# Redesigning a nanobody against the archaeal protein JW945_06065

The target is JW945_06065, a UPF0147 family protein from a Methanomicrobia archaeon. The binder is a nanobody, a single antibody domain that reaches its target mainly through three loops, CDR1, CDR2 and CDR3. Everything here, structures and outcomes alike, was computed rather than measured: the verdicts are in silico forecasts of binding, taken from a model's own scoring of the interface. Whether any of these designs really binds is unknown.

Target sequence: MEPADKDEVVHRCIEMLDEILGDTTVPRNLRRSAGELKDQLLNDEESLAMRVASVISDFDDLSSNPNTPAHTRAQIWSIVSQLETISGED

Starting nanobody: QVQLVESGGGSVQAGGSLRLSCAASGKILSILIMGWFRQAPGKEREGVAALFTADGGTYYADSVKGRFTVSLDNAKNTVYLQMNSLKPEDTALYYCAALIKTYDSSGRVILRLYWGQGTQVTVSA

Modelled complex:
């Protein structure tokens, strides 16, 4: 995957995390978890591979909340799938 | 250490049905999400359906709602996708994927996304 393609994947993941963060139908603790993952993904003191591994490692917080709306489940499933494409190619 | 094995793909006429299955095996502590993606030629991979194991919650893409059903046999770590009323637009390579707690080489608990090999579904008009 070209570096510009990896940046586009990161941008899409950030957009989806921001949609969760700004969605008041999403439980507060889930919005907080999305914000923490966004901060991890934007941490420019780590390599992209390490940022992605960190985010996937902490995905339990997004995937285990019983009050997650269906549209947010779609975003979670898409985010983890997108992130894996850039970790598996490093 | 963890493997996903898919089956059930094939060719059918529009209006037909197929059932995909995907079994996870290996050193699995727990499965957090298990489900399906698909990718048609020249398109980006898209989520089709997923089951979140904590509460049994599901996700379906709008294009498949009412036609596809995802289910999980927890005892066998196997996810199924029942695909009814198939359309030519459903033609794609279907991938099983699972977000799984497992062990790394040092014995630490880690969370990883695993993928199956993909199985072709072709729906003719």
């Amino acid at each position: 995957m070209e570096p510009a393609d990896k940046d586009e994947v990161v941008h899409r993941c950030i957009e989806m995390l921001d949609e969760i963060l700004g969605d008041t139908t999403v439980p507060r603790n889930l919005r907080r978890s999305a914000g923490e993952l966004k901060d991890q993904l934007l941490n420019d003191e780590e390599s992209l591979a390490m940022r992605v591994a960190s985010v996937i490692s902490d995905f339990d917080d997004l995937s285990s909340n019983p009050n997650t709306p269906a549209h947010t489940r779609a975003q979670i499933w898409s985010i983890v799938s997108q992130l894996e494409t850039i970790s598996g190619e490093d | 250490q963890v493997q996903l094995v898919e089956s059930g793909g094939g060719s059918v006429q529009a209006g037909g049905s197929l059932r995909l299955s995907c079994a996870a095996s290996g050193k699995i502590l727990s499965i957090l999400i298990m489900g399906w993606f698909r990718q048609a030629p020249g398109k980006e991979r898209e989520g089709v359906a997923a089951l979140f194991t904590a509460d049994g919650g599901t996700y379906y893409a709008d294009s498949v709602k009412g036609r596809f059903t995802v289910s999980l046999d927890n005892a066998k770590n196997t996810v199924y996708l029942q695909m009814n009323s198939l359309k030519p637009e459903d033609t794609a390579l279907y991938y099983c994927a699972a977000l799984i707690k497992t062990y790394d080489s040092s014995g630490r608990v880690i969370l990883r996304l695993y993928w199956g090999q993909g199985t072709q579904v072709t729906v003719s008009a």

Numbering runs sequentially along each chain as shown. The target site lies mostly on helices, with a short loop at Asn65 and Pro66. Its greasy part includes Phe59, Ile76, Trp77 and Val80, and around it sit charged residues: Asp60, Arg73 and Glu84. In the starting model, the binder's CDR2 covered Arg73, Ile76 and Trp77, while CDR3 lay along Phe59, Val80 and Glu84. Two salt bridges, binder Asp55 to target Arg73 and binder Lys101 to target Asp60, tied down the charged rim. Each variant below was compared with the baseline, the best design so far.

Variant 1. The first mutation was Leu32Pro in CDR1, where the leucine packed against target Asp60 and Ser63. With Leu32Pro in place, the binder was predicted to underperform the baseline, which stayed unchanged. Pro32 made only faint contact with the same area, and packing by binder Phe52, Tyr59 and Leu99 thinned too. Proline's rigid ring may have disturbed the loop.

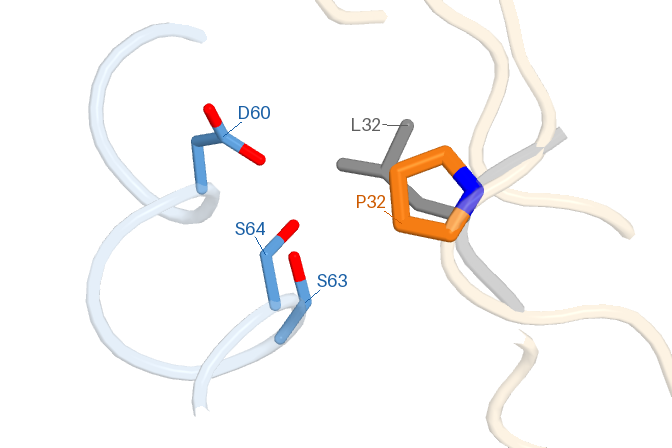
Leu32Pro near target residues Asp60, Ser63 and Ser64, with the old side chain gray, the new one orange and the target blue. Here and below, any dashes link polar atoms that lie close in one sampled model; the text counts only contacts that most of the models share.

Variant 2. Ala98Phe changed a small CDR3 residue that only grazed target Trp77. Assessed in the model, the binder underperformed the baseline by a wide margin, and the mutation was dropped. No reliable placement of the complex emerged, so there are no new contacts to read. The bulk of phenylalanine may be hard to fit here.

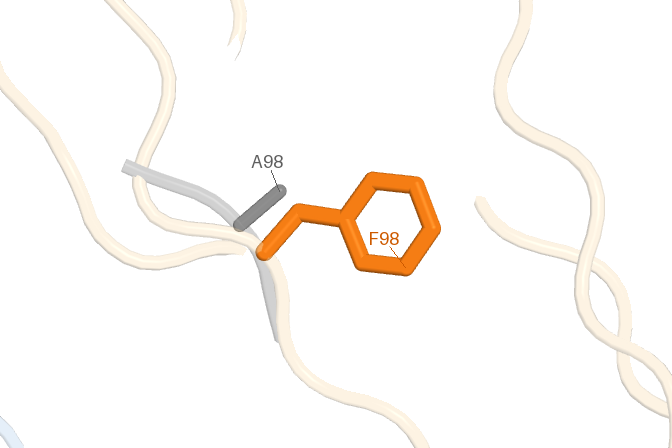
Ala98Phe, with no target residue close enough to be drawn.

Variant 3. Asp55Leu + Gly57Tyr altered two CDR2 positions. Asp55 packed on target Pro66 and formed the salt bridge with Arg73; Gly57 lightly touched Arg73. With both mutations, the binder was predicted to bind the target far less tightly, and the baseline stood. The model was unsure how the two proteins would meet. Leucine has no charge to offer Arg73, a plausible cause, but the pair cannot be separated.

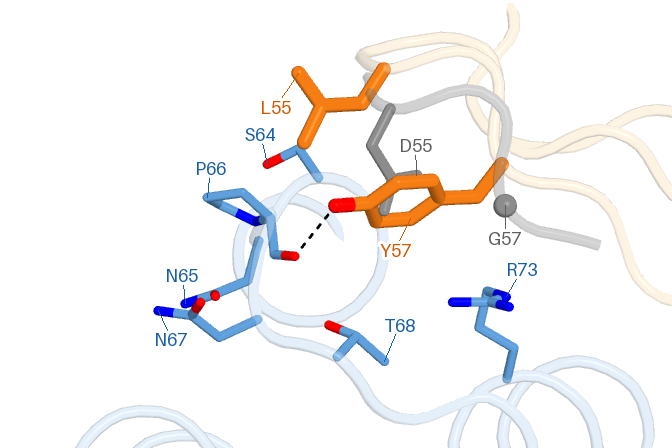
Asp55Leu + Gly57Tyr near target residues Ser64, Asn65, Pro66, Asn67, Thr68 and Arg73.

Variant 4. Ile33Leu + Asp55Asn paired a CDR1 residue packed on target Ser63 and Trp77 with the aspartate that bridged to Arg73. With these in place, the binder was predicted to fall far short of the baseline, which was kept. Again the pose was too uncertain to interpret. Asparagine is close to aspartate in size but uncharged, so losing the salt bridge may have mattered; Ile33Leu could also have contributed.

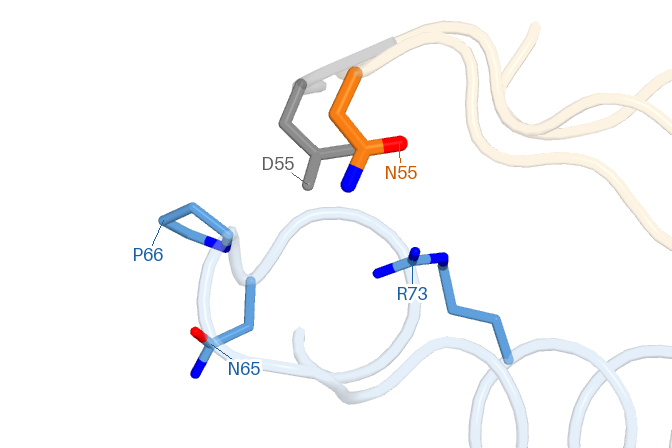
Asp55Asn near target residues Asn65, Pro66 and Arg73.

Variant 5. Phe52Leu replaced a CDR2 ring that packed on target Ser63, Arg73 and Ile76. Assessed alone, the mutation was predicted to leave the binder well behind the baseline, and it was not carried forward. The model gave no dependable interface. Leucine is smaller and lacks the flat aromatic face, so it probably covers this patch less well.

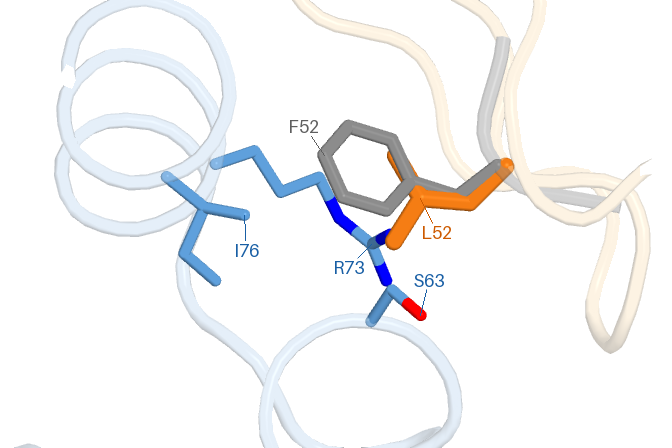
Phe52Leu, laid onto the earlier design's pose, near target residues Ser63, Arg73 and Ile76.

Variant 6. Leu113Gly stripped the side chain from a CDR3 residue that packed on target Val80, Ser81 and Glu84. With it, the binder appeared, in the prediction, to bind the target much less tightly, so the leucine stayed. No trustworthy pose came back. Glycine has no side chain with which to cover Val80, the likeliest reason.

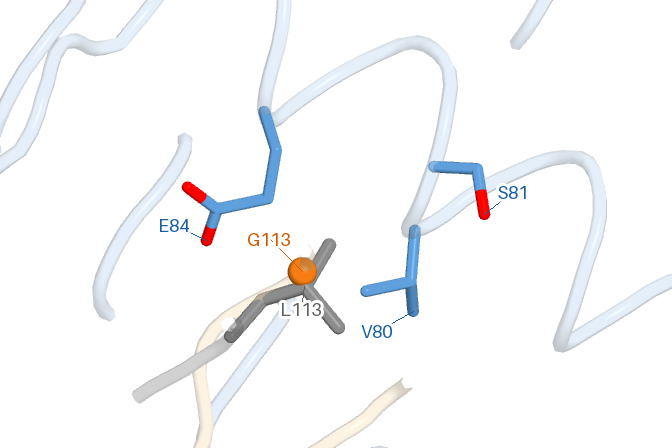
Leu113Gly near target residues Val80, Ser81 and Glu84.

Variant 7. Phe52Tyr returned to the CDR2 ring over target Ser63, Arg73 and Ile76, this time keeping it aromatic and adding a hydroxyl. With Phe52Tyr in place, the binder was predicted to underperform the baseline heavily, and phenylalanine was retained. The binding pose was left unresolved. The added polar group may sit poorly in a spot that suited a purely greasy ring.

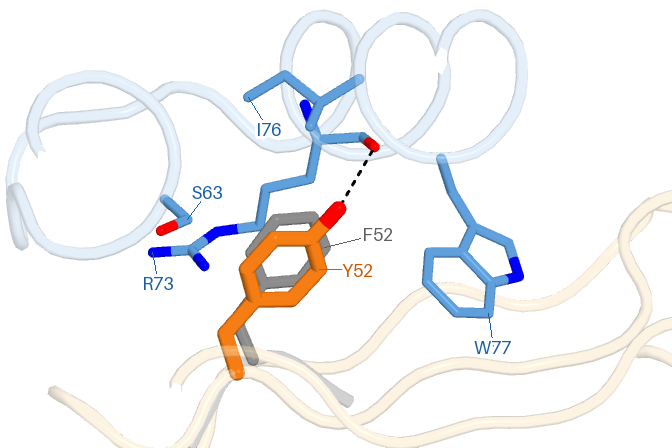
Phe52Tyr near target residues Ser63, Arg73, Ile76 and Trp77.

Variant 8. Ala98Trp put the largest natural side chain at the CDR3 position that just brushed target Trp77. Assessed by the model, the binder came out far weaker than the baseline, which did not change. As with Ala98Phe, the complex could not be placed with confidence, and excess size is again the simplest guess.

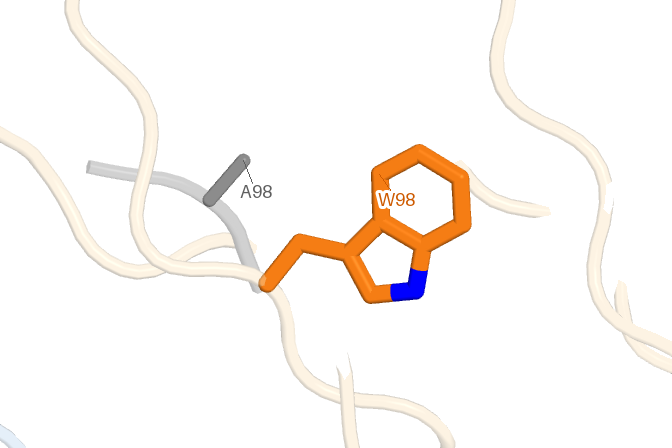
Ala98Trp, with no target residue close enough to be drawn.

Variant 9. Gly35Leu + Gly57Ala enlarged two glycines, one in CDR1 with slight contact to target Trp77, the other in CDR2 beside Arg73. With the pair, the binder was expected to bind the target far less tightly, and neither mutation was kept. The model offered no firm pose. Added bulk is a possible cause, though which glycine mattered more is unknown.

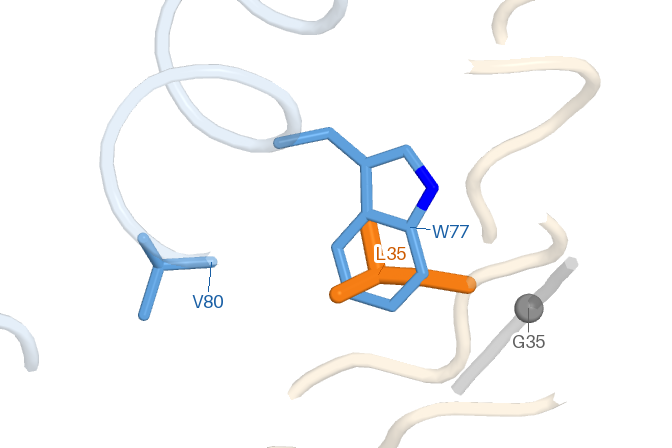
Gly35Leu, laid onto the earlier design's pose, near target residues Trp77 and Val80.

Variant 10. Gly57Asp placed a negative charge in CDR2, where glycine had touched target Arg73 only lightly. With Gly57Asp in place, the binder was predicted to trail the baseline by a large margin, and the glycine remained. An acid near an arginine looks attractive on paper, yet no settled interface appeared, and the contacts do not explain why.

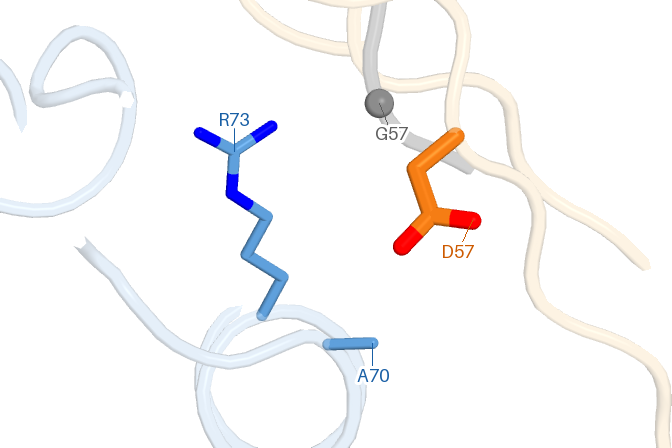
Gly57Asp near target residues Ala70 and Arg73.

Variant 11. Leu111Asn swapped a greasy CDR3 side chain, packed on target Ser57, Phe59 and Asp60, for a polar one. Assessed against the baseline, the binder was predicted to do better, and Leu111Asn was carried forward. Asn111 hydrogen-bonded to Asp60 and to the backbone of Ile56 and Ser57, while binder Arg45 gained a salt bridge with target Glu84. Leu99 lost its packing on Val80. A polar side chain probably suits this polar edge better.

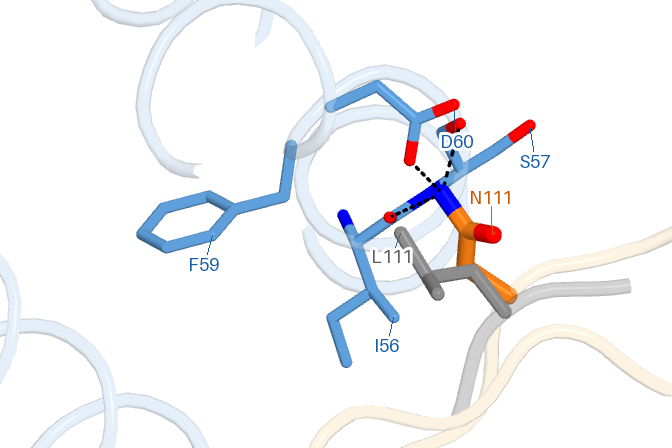
Leu111Asn near target residues Ile56, Ser57, Phe59 and Asp60.

Variant 12. Ala50Val, made on the new baseline, slightly enlarged a CDR2 residue packed on target Trp77. With it, the binder appeared, by prediction, to bind the target far less tightly, and alanine was kept. The modelled complex lost its definition. Even two extra methyl groups may crowd the space beside Trp77.

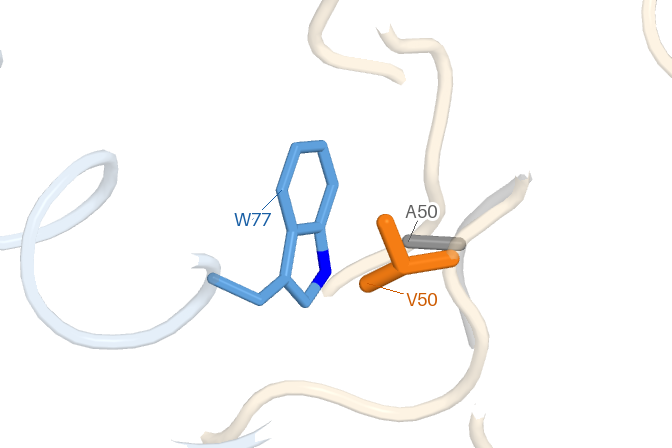
Ala50Val, laid onto the earlier design's pose, near target residue Trp77.

Variant 13. Gly57Asp was tried again, now with Asn111 in the background; glycine still just touched target Arg73. With the mutation in place, the binder was predicted to underperform the baseline by a wide margin, and it was set aside. No confident arrangement formed in this background either, and the reason remains unclear.

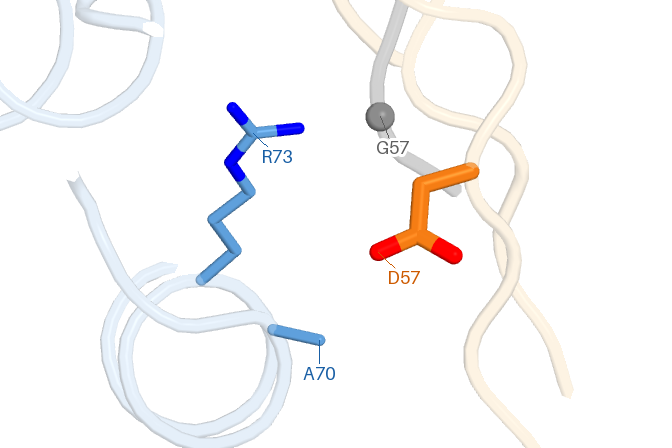
Gly57Asp, in the background carrying Asn111, near target residues Ala70 and Arg73.

Variant 14. Ile33Trp + Tyr59Trp introduced two large rings. Ile33 packed on target Ser63 and Trp77; Tyr59, in CDR2, packed on Arg73, Ala74 and Trp77. Assessed together, they were predicted to leave the binder far below the baseline, which stood. The model could not fix a pose. Crowding around Trp77 is plausible, but the two mutations were not tested apart.

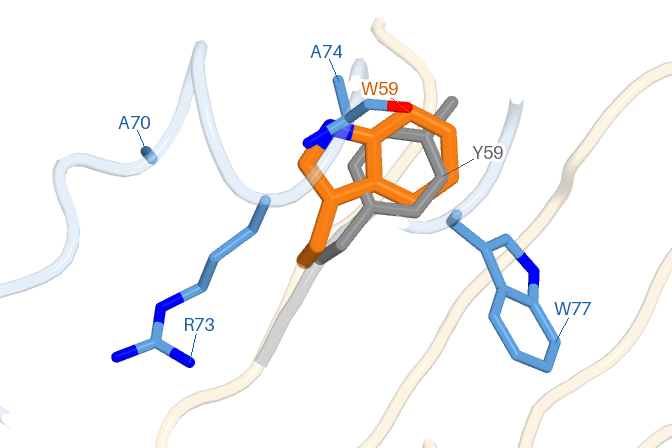
Tyr59Trp, laid onto the earlier design's pose, near target residues Ala70, Arg73, Ala74 and Trp77.

Variant 15. Leu32Val + Ala54Gln trimmed a CDR1 side chain packed on target Asp60 and lengthened a CDR2 one packed on Ser64. With both, the binder was predicted to bind the target more tightly, and the pair joined the baseline. Val32 still packed on Asp60, while Gln54 hydrogen-bonded to Ser63 and to the backbone of Asp60. Binder Asp55 also gained a hydrogen bond to the backbone of Asn65. Glutamine's polar reach may have helped, but the credit is shared.

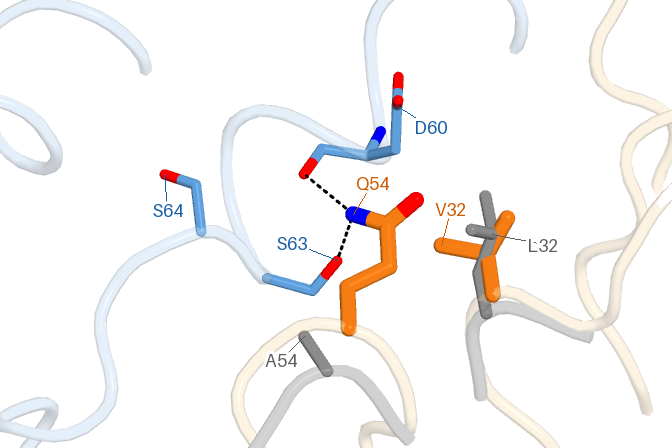
Leu32Val + Ala54Gln near target residues Asp60, Ser63 and Ser64.

Variant 16. Phe52Trp + Asn111Gly combined a larger CDR2 ring over target Ser63, Arg73 and Ile76 with removal of the side chain that hydrogen-bonded to Asp60 and the backbone of Ile56 and Ser57. With these in place, the binder was predicted to perform far worse than the baseline, which was kept. Trp52 held the same three contacts, but Gly111 retained only faint ones, and Gln54 lost its bond to the Asp60 backbone. The missing Asn111 hydrogen bonds are a likely factor, though not an isolated one.

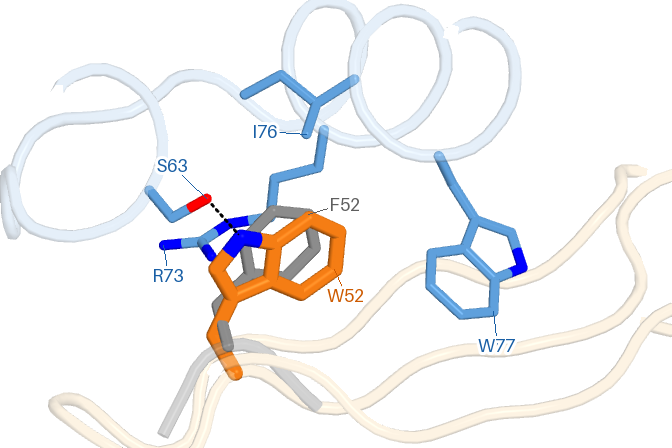
Phe52Trp near target residues Ser63, Arg73, Ile76 and Trp77.

Variant 17. Gly35Thr + Leu99Met changed a CDR1 glycine grazing target Trp77 and a CDR3 leucine packed on Phe59. Assessed as a pair, they were predicted to put the binder far behind the baseline, and neither was adopted. No usable pose resulted. Threonine's extra bulk at position 35 may be to blame, but methionine cannot be ruled out.

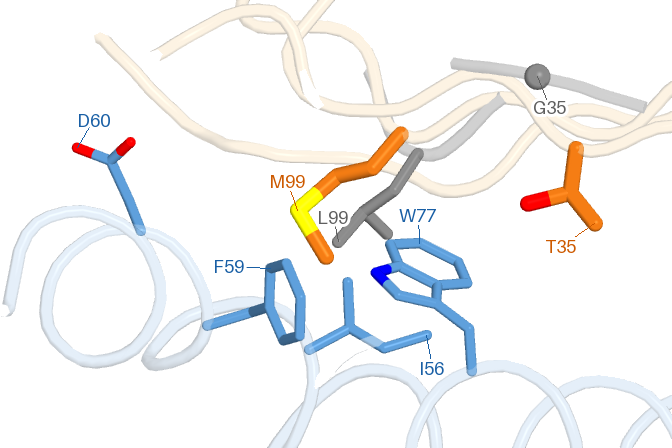
Gly35Thr + Leu99Met near target residues Ile56, Phe59, Asp60 and Trp77.

Variant 18. Tyr59His replaced the CDR2 ring packed on target Arg73, Ala74 and Trp77 with a smaller, more polar one. With histidine, the binder was predicted to bind the target much less tightly, so tyrosine stayed. The model lost its confident view of the interface. Reduced ring area against Trp77 is a reasonable suspect.

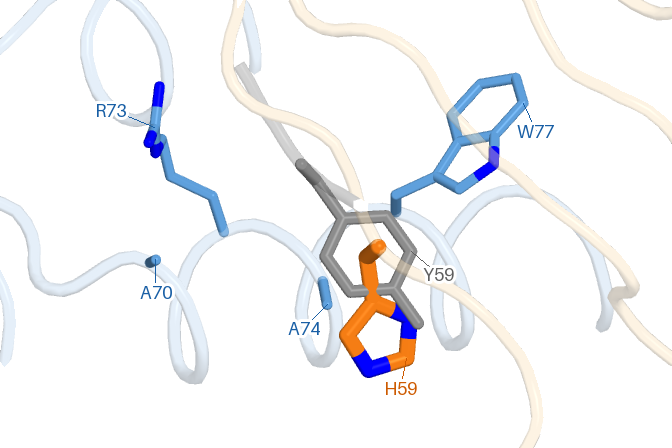
Tyr59His near target residues Ala70, Arg73, Ala74 and Trp77.

Variant 19. Leu99Ile kept the CDR3 side chain greasy and the same size but changed its branching; the leucine packed on target Phe59. With Leu99Ile in place, the binder was predicted to outperform the baseline, and the mutation was carried forward. Ile99 packed on both Ile56 and Phe59, and binder Arg45 added a hydrogen bond to Ser81. Gln54 now bonded to Asp60 itself, giving up Ser63. The altered shape may simply fit better.

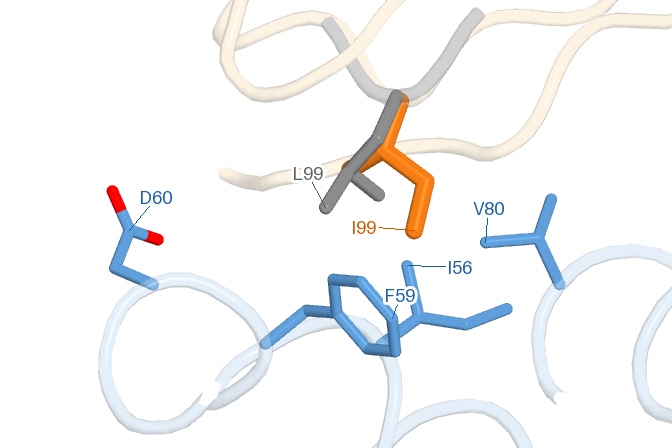
Leu99Ile near target residues Ile56, Phe59, Asp60 and Val80.

That last variant was the best overall, predicted to be far better than the starting nanobody. It carries Leu32Val, Ala54Gln, Leu99Ile and Leu111Asn.

Final nanobody: QVQLVESGGGSVQAGGSLRLSCAASGKILSIVIMGWFRQAPGKEREGVAALFTQDGGTYYADSVKGRFTVSLDNAKNTVYLQMNSLKPEDTALYYCAAIIKTYDSSGRVINRLYWGQGTQVTVSA

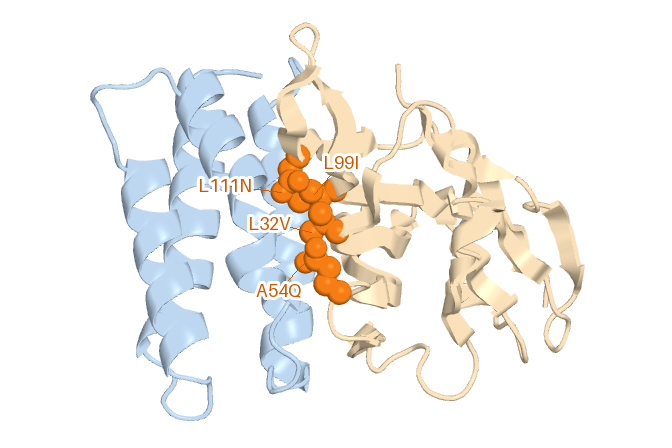
The whole final complex, with the target pale blue, the binder pale orange and the side chains that differ from the start as orange spheres.

What does this target want from a binder? The predictions favor a greasy center with a polar, charged rim. Over target Ile76 and Trp77, they favor phenylalanine at position 52 and tyrosine at 59: leucine or tyrosine at 52, and histidine at 59, each did much worse alone, while tryptophan at either was tried only in losing pairs. Position 50, against Trp77, favors alanine over valine. Along target Ile56 and Phe59, isoleucine at 99 was preferred to leucine, and a greasy side chain at 113 should stay to cover the helix near Glu84.

At the rim, asparagine at 111 suits Asp60 and the nearby backbone better than leucine. Keeping Asp55 opposite Arg73 and Lys101 opposite Asp60 looks prudent, though Asp55 was changed only alongside other residues and Lys101 never was. Glutamine at 54 and valine at 32 are promising as a pair, while proline at 32 is best avoided. Finally, the predictions argue against large aromatic residues at 98 and aspartate at 57, and they give reason for caution, from paired changes only, about replacing Gly35.